# Side-chain swaps in a nanobody directed at a Metallibacterium DUF4177 protein

The surface covered by this nanobody comprised an alanine-rich helix, a neighbouring strand and nearby loops of a DUF4177 domain-containing protein from Metallibacterium. The sequence used may represent one domain of that protein.

Target sequence: MRAGHFFHIENANMTADDIRFEYQVIQLKPAFIGGVTDDALQAALNAAGREGWELVQILYAQNPDLGMRLVCKRAR

Starting nanobody: QVKLEESGGGLVQAGGSLRLSCAASGSISSIYFMGWFRQAPGKEREFVADIFWSKGSTYYADSVKGRFTIYRDNYKNTVYLQMNSLKPEDTAVYYCNALDLEGAEQYWGQGTQVTVSS

The predicted pose of the binder on its target:
Amino acid sequence: MRAGHFFHIENANMTADDIRFEYQVIQLKPAFIGGVTDDALQAALNAAGREGWELVQILYAQNPDLGMRLVCKRAR
Amino acid sequence: QVKLEESGGGLVQAGGSLRLSCAASGSISSIYFMGWFRQAPGKEREFVADIFWSKGSTYYADSVKGRFTIYRDNYKNTVYLQMNSLKPEDTAVYYCNALDLEGAEQYWGQGTQVTVSS
């Protein structure tokens, strides 16, 4: 039963058609082949999180010089 | 080498205002965000506010919402923090913080003291 009158159940009635997402890709390009440090990655993730972005996936380029792409989403 | 230079700190009475600035110089080229953290004596460093370069969106810690405003000058890679209605609890060293996507590197300023007297 997903009726909305059980105080806080109203969120359970949402469908995919009721939710829209916007997406952002953040590319971190390290200066050296050693890759992106945990410190820089965490700073990027925490900043994105403050603006409401949720990490969906990290994409790594086969060429490590191109670093990584953080694919993020948030509800509209 | 990138350097962040803060200015604008000082001593102010409760209820007063200050404006901090932070200028990025050197080889910074693709700013993701710039912003401010603060640290009071004996406490952990805490987030204050930031601004994202691509869209200009801003975010604030709950403790400063409605009192502080962050804004930027794109031409100078400079961010400002207007601090109004200051309280003794705002007393801290304020640090500028930035992340450059090119080189994937985080930067911190040396800090500027803000002291709010009752």

Residues are numbered sequentially along each chain, rather than by an antibody scheme. The target's helix offered a flat face of Ala40, Ala43, Ala44 and Ala47, followed by the charged pair Arg50 and Glu51. The binder's CDR1 lay against this face, CDR2 met the charged pair, and CDR3 reached from the helix to the target's Leu28 and Lys29.

All structures and binding effects were computed, and however reasonable they seem, none was measured. A script made each candidate from the template, meaning the best design up to that point.

## 1. Phe33Tyr

Phe33Tyr, in CDR1, was expected to enhance affinity and became part of the template. Both rings rested on the target's Ala47. The added hydroxyl had no evident partner, so the contacts did not explain the gain.

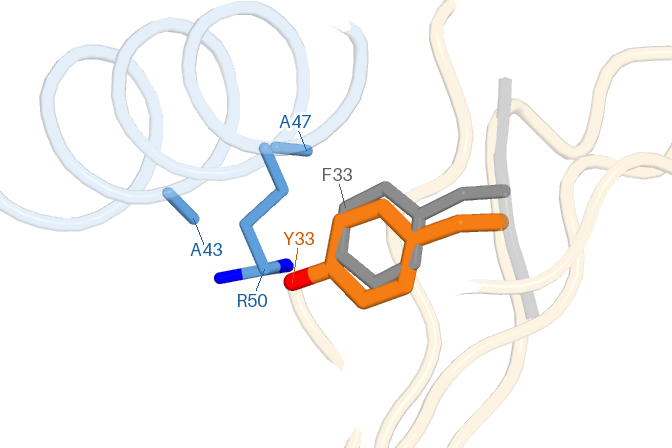
Phe33Tyr (old side chain gray, new orange) beside the target's Ala43, Ala47 and Arg50 (blue). Dashes in these pictures mark polar contacts in a single prediction; the discussion ignores those that don't recur across predictions.

## 2. Asp50Tyr and Leu99Val

With Asp50Tyr in CDR2 and Leu99Val in CDR3, the nanobody was predicted to bind far more weakly, and it could not be placed reliably on the target. Asp50 had formed a salt bridge with the target's Arg50, while Leu99 had covered the target's Ala43 and Ala44. Losing the charge or shortening the hydrophobic side chain could each have contributed.

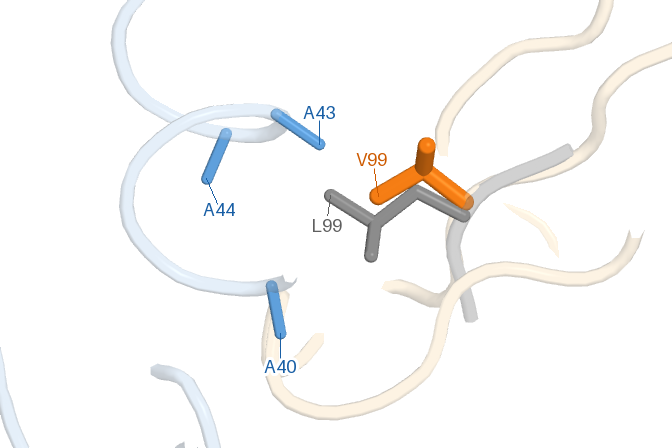
Leu99Val, overlaid on the template's pose, with the target's Ala40, Ala43 and Ala44.

## 3. Tyr33Leu and Gly103Thr

Combining Tyr33Leu with Gly103Thr, in CDR3, was expected to reduce affinity greatly, and the binding mode became uncertain. Tyr33 had lain over the target's Ala47, and Gly103 had shared a main-chain hydrogen bond with the target's Lys29. Threonine permits fewer backbone conformations than glycine, but its effect could not be separated from the loss of the ring.

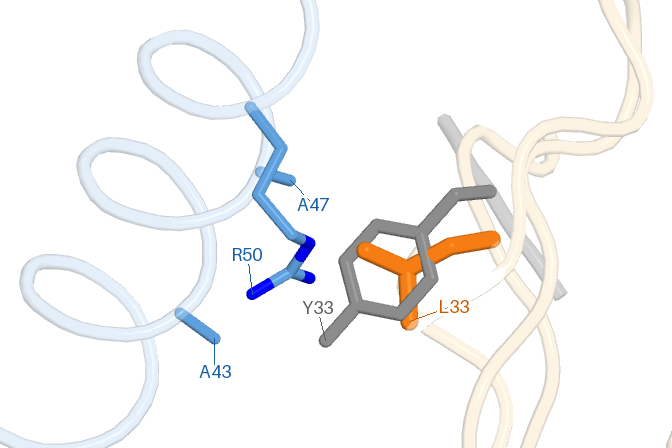
Tyr33Leu near the target's Ala43, Ala47 and Arg50.

## 4. Asp50Ile

Asp50Ile alone gave a candidate predicted to bind much more weakly, with no dependable placement. Isoleucine cannot form a salt bridge with the target's Arg50. Together with candidate 2, this suggested that the charge pair helped anchor the nanobody.

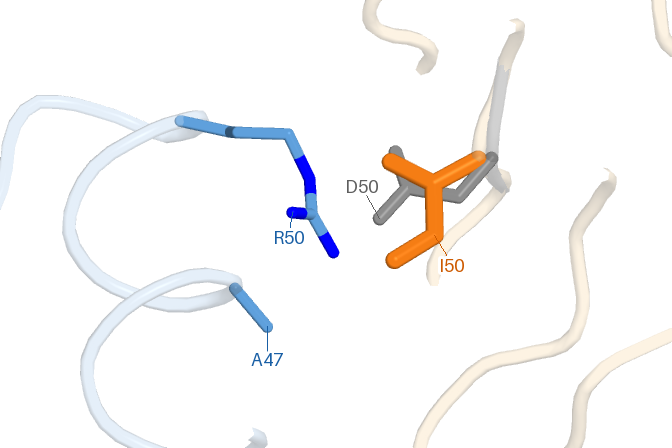
Asp50Ile, overlaid on the template's pose, with the target's Ala47 and Arg50.

## 5. Leu101Ile and Gly103Met

The CDR3 swaps Leu101Ile and Gly103Met were expected to reduce affinity sharply and left the complex poorly defined. Both original residues had hydrogen-bonded to the backbone of the target's Lys29, and Leu101 had also touched the target's Leu28. Branching near the main chain at 101, or bulk at 103, may have disturbed this close approach.

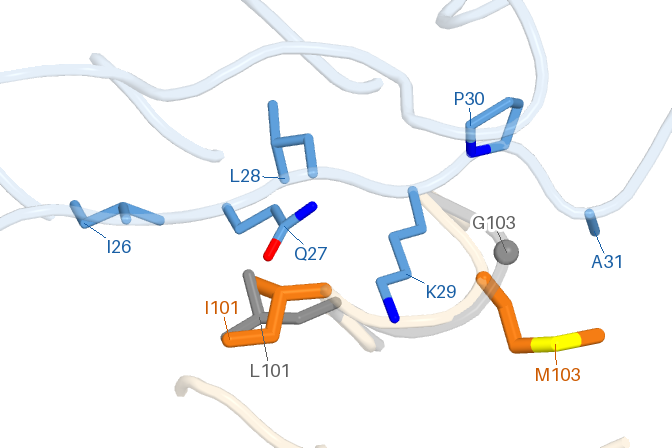
Leu101Ile and Gly103Met along the target's Ile26 to Ala31.

## 6. Leu101Phe and Gly103Asp

Leu101Phe with Gly103Asp was predicted to bind far more weakly, without a trustworthy pose. Aspartate might in principle attract the target's Lys29, but the template had held that residue from these two positions through backbone bonds. Two larger side chains may have been hard to accommodate there.

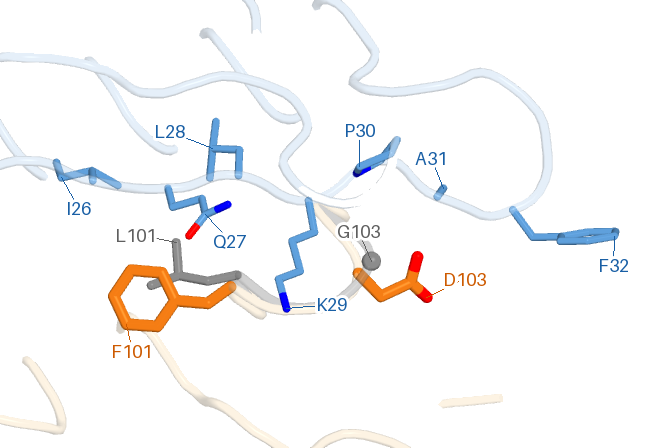
Leu101Phe and Gly103Asp along the target's Ile26 to Phe32.

## 7. Leu99His

The single swap Leu99His was expected to reduce affinity severely, and no convincing binding geometry emerged. Leucine had covered the target's Ala43 and Ala44. Their methyl groups probably made a poor environment for the polar imidazole ring.

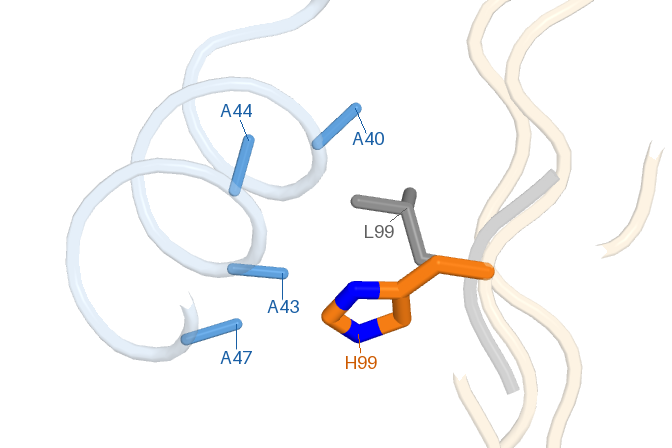
Leu99His, overlaid on the template's pose, with the target's Ala40, Ala43, Ala44 and Ala47.

## 8. Leu101Asp

Carrying Leu101Asp, the nanobody was predicted to bind much more weakly and had no well-supported position. The swap put a carboxylate where leucine had met the target's Leu28. Shielding a charge from water beside a hydrophobic residue is costly, which may account for the result.

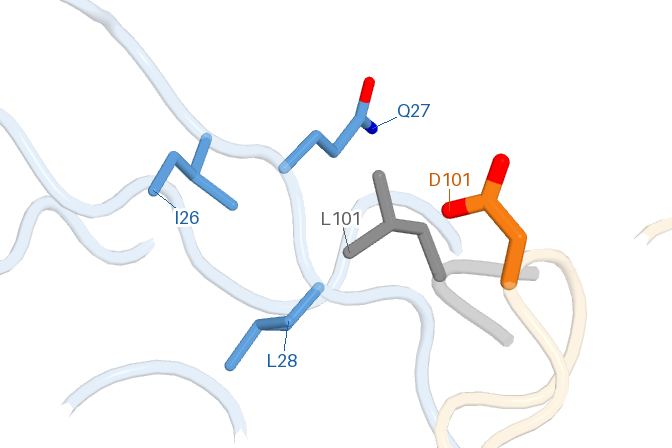
Leu101Asp beside the target's Ile26, Gln27 and Leu28.

## 9. Tyr33Phe and Gly103Ser

Tyr33Phe together with Gly103Ser was expected to reduce affinity. Phe33 still covered the target's Ala47, whereas Ser103 only grazed the target's Lys29, Pro30 and Ala31 and lacked glycine's backbone bond. Because reversing candidate 1 was already unfavourable, the serine's share of the loss was unclear.

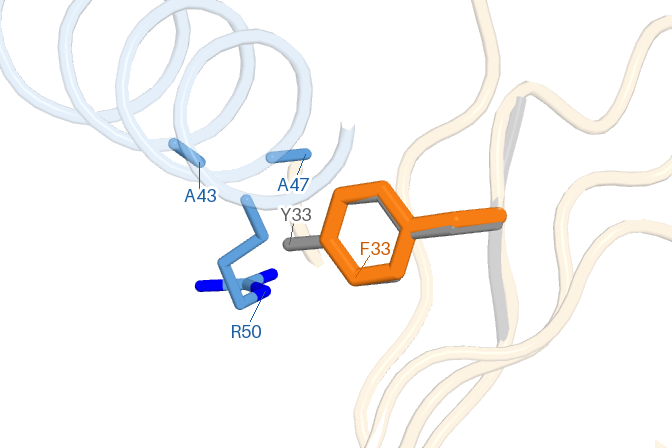
Tyr33Phe near the target's Ala43, Ala47 and Arg50.

## 10. Leu101Asn

For Leu101Asn, predicted binding was far weaker and the pose was unresolved. Asparagine resembles aspartate without the charge, so charge alone was unlikely to explain candidate 8. Both results suggested that a short polar group was a poor substitute for leucine beside the target's Leu28.

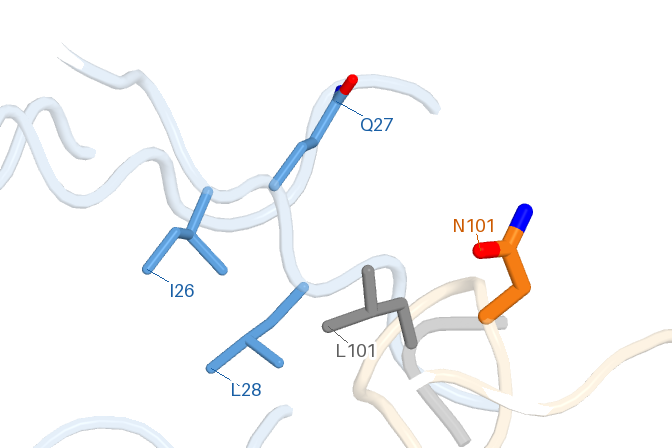
Leu101Asn, overlaid on the template's pose, with the target's Ile26, Gln27 and Leu28.

## 11. Ala104Ile

Ala104Ile, in CDR3, was expected to reduce affinity greatly. Like alanine, isoleucine touched the target's Leu28 and Val36. It also reached the target's Lys29, Pro30 and Ala40, and the binder's Leu101 gained contact with the target's Ile26. However, the backbone bond from position 104 to Lys29 disappeared. The branched side chain may have crowded the loop, and broader contact did not compensate.

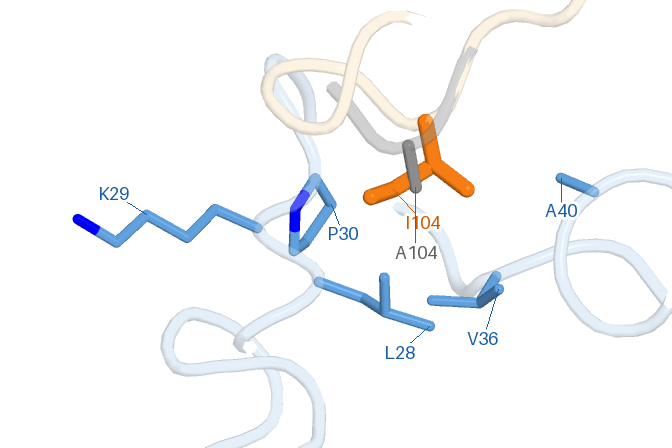
Ala104Ile among the target's Leu28, Lys29, Pro30, Val36 and Ala40.

## 12. Glu102Tyr and Gln106Lys

The CDR3 pair Glu102Tyr and Gln106Lys was predicted to bind much more weakly, and its placement was unreliable. Glu102 had formed a salt bridge with the target's Lys29, while Gln106 had only brushed the target's Asp39 and Ala43. Removing an acid and adding a base may have made the loop less suited to Lys29, though neither swap was tested alone.

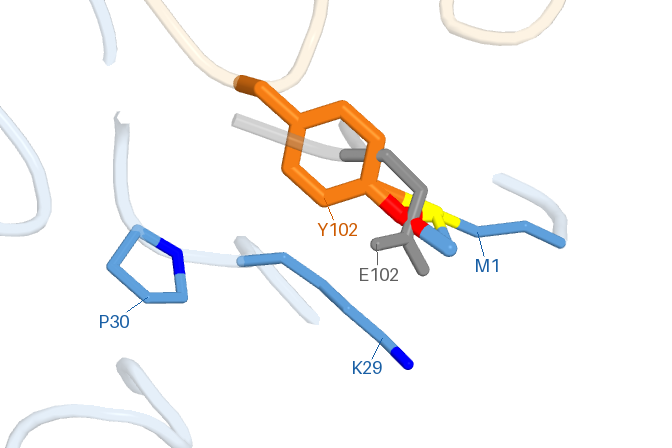
Glu102Tyr with the target's Met1, Lys29 and Pro30.

## 13. Tyr33Gln

Tyr33Gln was expected to reduce affinity. Glutamine kept the contact with the target's Ala47, but a flexible amide probably covered this flat, nonpolar spot less effectively than the tyrosine ring.

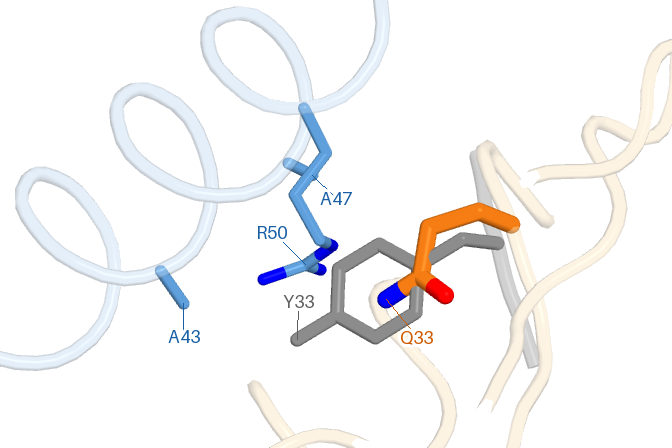
Tyr33Gln near the target's Ala43, Ala47 and Arg50.

## 14. Tyr32Trp

With Tyr32Trp in CDR1, the candidate was predicted to bind more weakly. Tryptophan retained tyrosine's contacts with the target's Ile26 and Ala47 and extended to Ala44 and Ala48. These contacts did not explain the loss, although the larger ring may have fitted awkwardly between strand and helix.

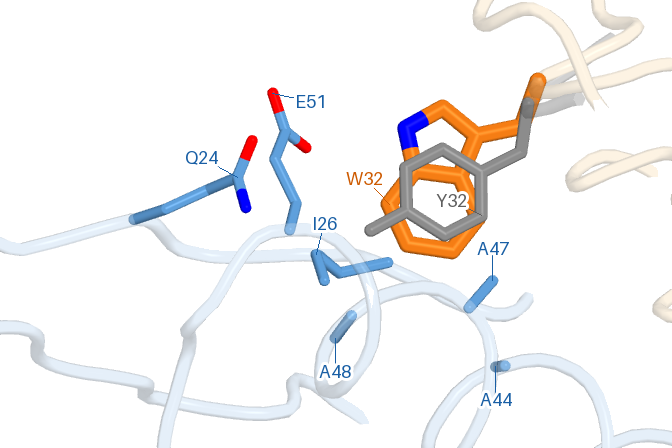
Tyr32Trp among the target's Gln24, Ile26, Ala44, Ala47, Ala48 and Glu51.

## 15. Phe52Lys and Tyr59Ile

The CDR2 swaps Phe52Lys and Tyr59Ile were expected to enhance affinity, and both entered the template. Lys52 kept phenylalanine's contacts with the target's Ala47 and Glu51 and added a hydrogen bond to the backbone of Ala47. Ile59, like tyrosine, lay against the target's Arg50 and Glu51. Elsewhere, the binder's Leu101 reached the target's Ile26, and its Gln106 hydrogen-bonded to the target's Asp39. A positive charge plausibly suited this acidic end of the helix, but the gain belonged to the pair.

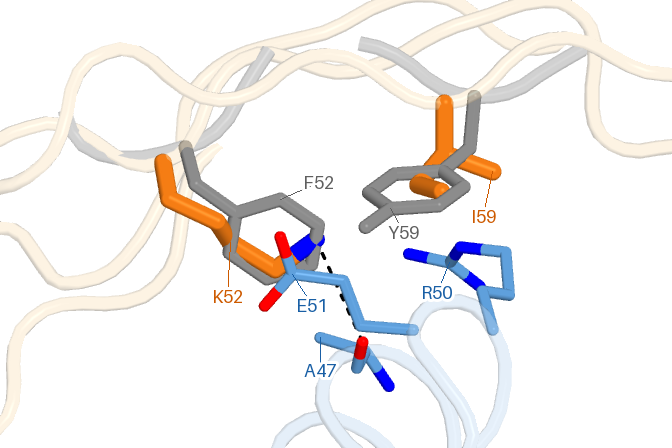
Phe52Lys and Tyr59Ile with the target's Ala47, Arg50 and Glu51.

## 16. Ser57Ala and Leu101Phe

Ser57Ala, in CDR2, combined with Leu101Phe was predicted to bind far more weakly than the updated template. Without a hydroxyl, position 57 lost its hydrogen bond to the target's Glu51. Phe101 kept the backbone bond to the target's Lys29 and the contact with Ile26, but no longer met Leu28. Either loss could have mattered.

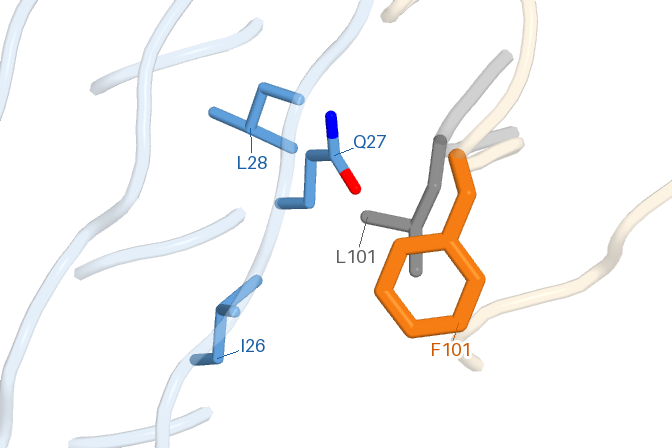
Leu101Phe beside the target's Ile26, Gln27 and Leu28.

## 17. Lys52Leu and Leu101Val

Together, Lys52Leu and Leu101Val were expected to reduce affinity substantially. Leu52 still touched the target's Glu51 but lost both the contact and the hydrogen bond with Ala47. The shorter Val101 retained the target's Leu28 and the bond to Lys29 but fell short of Ile26. The cost could not be assigned to one swap.

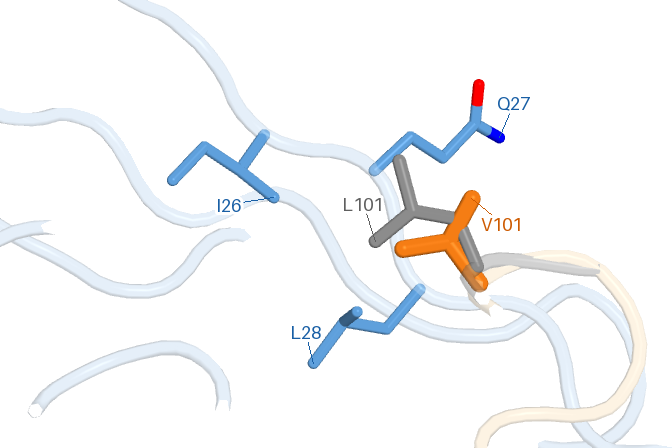
Leu101Val beside the target's Ile26, Gln27 and Leu28.

## 18. Leu99Tyr and Glu102Asp

The candidate bearing Leu99Tyr and Glu102Asp was predicted to bind more tightly and became the template. Tyr99 covered the target's Ala40, Ala43 and Ala44, as leucine had, and added a hydrogen bond to the backbone of Ala40. The shorter Asp102 gave up the salt bridge and made only marginal contact with the target's Lys29.

Other contacts shifted too. The binder's Tyr32 gained the target's Ala44 and a hydrogen bond to the backbone of Ala48, while the binder's Leu101 left the target's Ile26. The binder's Ala104 moved from the target's Leu28 to Pro30 and lost its backbone bond to Lys29. A better fit along the helix may have outweighed these losses.

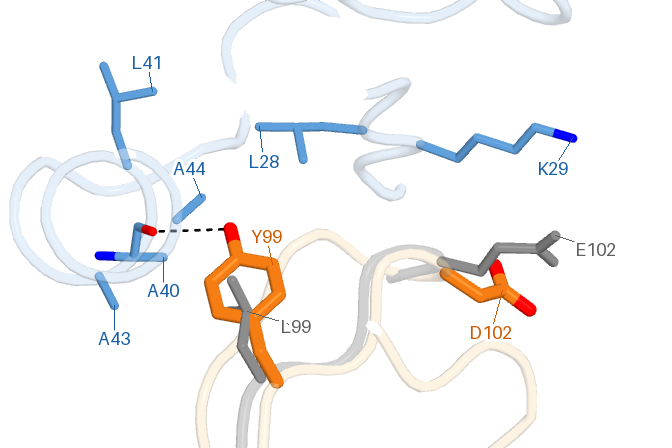
Leu99Tyr and Glu102Asp with the target's Leu28, Lys29, Ala40, Leu41, Ala43 and Ala44.

## 19. Tyr99Leu and Gln106Asp

Tyr99Leu with Gln106Asp was expected to reduce affinity. Leucine covered the same alanines but could not hydrogen-bond to the target's Ala40, and the binder's Tyr32 lost its bond to the target's Ala48. The binder's Ala104 left the target's Pro30 and regained its bond to Lys29. Asp106, like glutamine, touched the target's Ala43. The result was consistent with a benefit from Tyr99, although an acid near the target's Asp39 may also have been unfavourable.

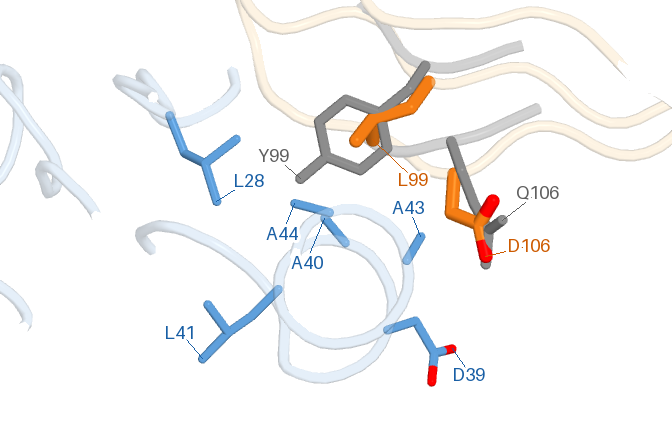
Tyr99Leu and Gln106Asp with the target's Leu28, Asp39, Ala40, Leu41, Ala43 and Ala44.

## The resulting design

Candidate 18 was the best overall, carrying Phe33Tyr, Phe52Lys, Tyr59Ile, Leu99Tyr and Glu102Asp. It was predicted to bind far more tightly than the starting nanobody. Its interface was modelled with confidence and included a salt bridge between the binder's Lys52 and the target's Glu51.

Final nanobody: QVKLEESGGGLVQAGGSLRLSCAASGSISSIYYMGWFRQAPGKEREFVADIKWSKGSTIYADSVKGRFTIYRDNYKNTVYLQMNSLKPEDTAVYYCNAYDLDGAEQYWGQGTQVTVSS

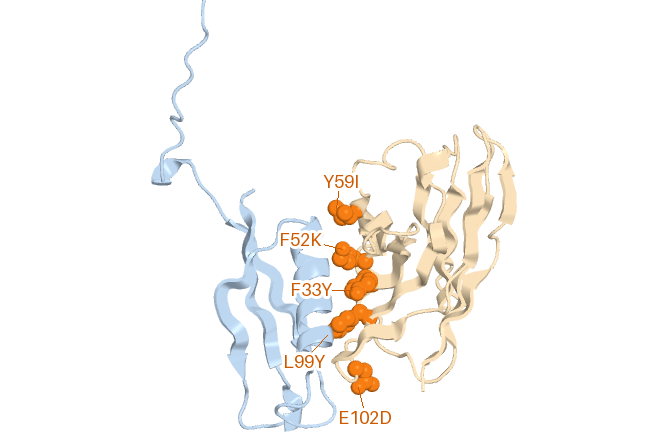
The final complex, with the target pale blue, the binder pale orange and side chains that differ from the start as orange spheres.

## What the predictions favoured

On the target's alanine-rich face, the predictions favoured tyrosines at binder positions 32, 33 and 99. Their rings covered the small side chains, and those at 32 and 99 also hydrogen-bonded to the target's backbone. Trp32, Gln33 and His99 were each disfavoured.

At the charged end of the helix, the favoured design matched the binder's Asp50 to the target's Arg50, and the binder's Lys52 and Ser57 to the target's Glu51, with the binder's Ile59 alongside. Evidence was most direct for Asp50, since the others were changed only in paired swaps.

Along the target's strand and loop, the predictions favoured keeping the binder's Leu101 and Gly103, whose backbones bonded to the target's Lys29, and a small Ala104. Short polar residues at 101 and isoleucine at 104 were the clearest changes to avoid, and no candidate that replaced Gly103 improved on its template. Enlarging a side chain simply to touch more of the target did not improve predicted binding at 32 or 104, whereas the later gains combined retained surface coverage with new hydrogen bonds to the helix.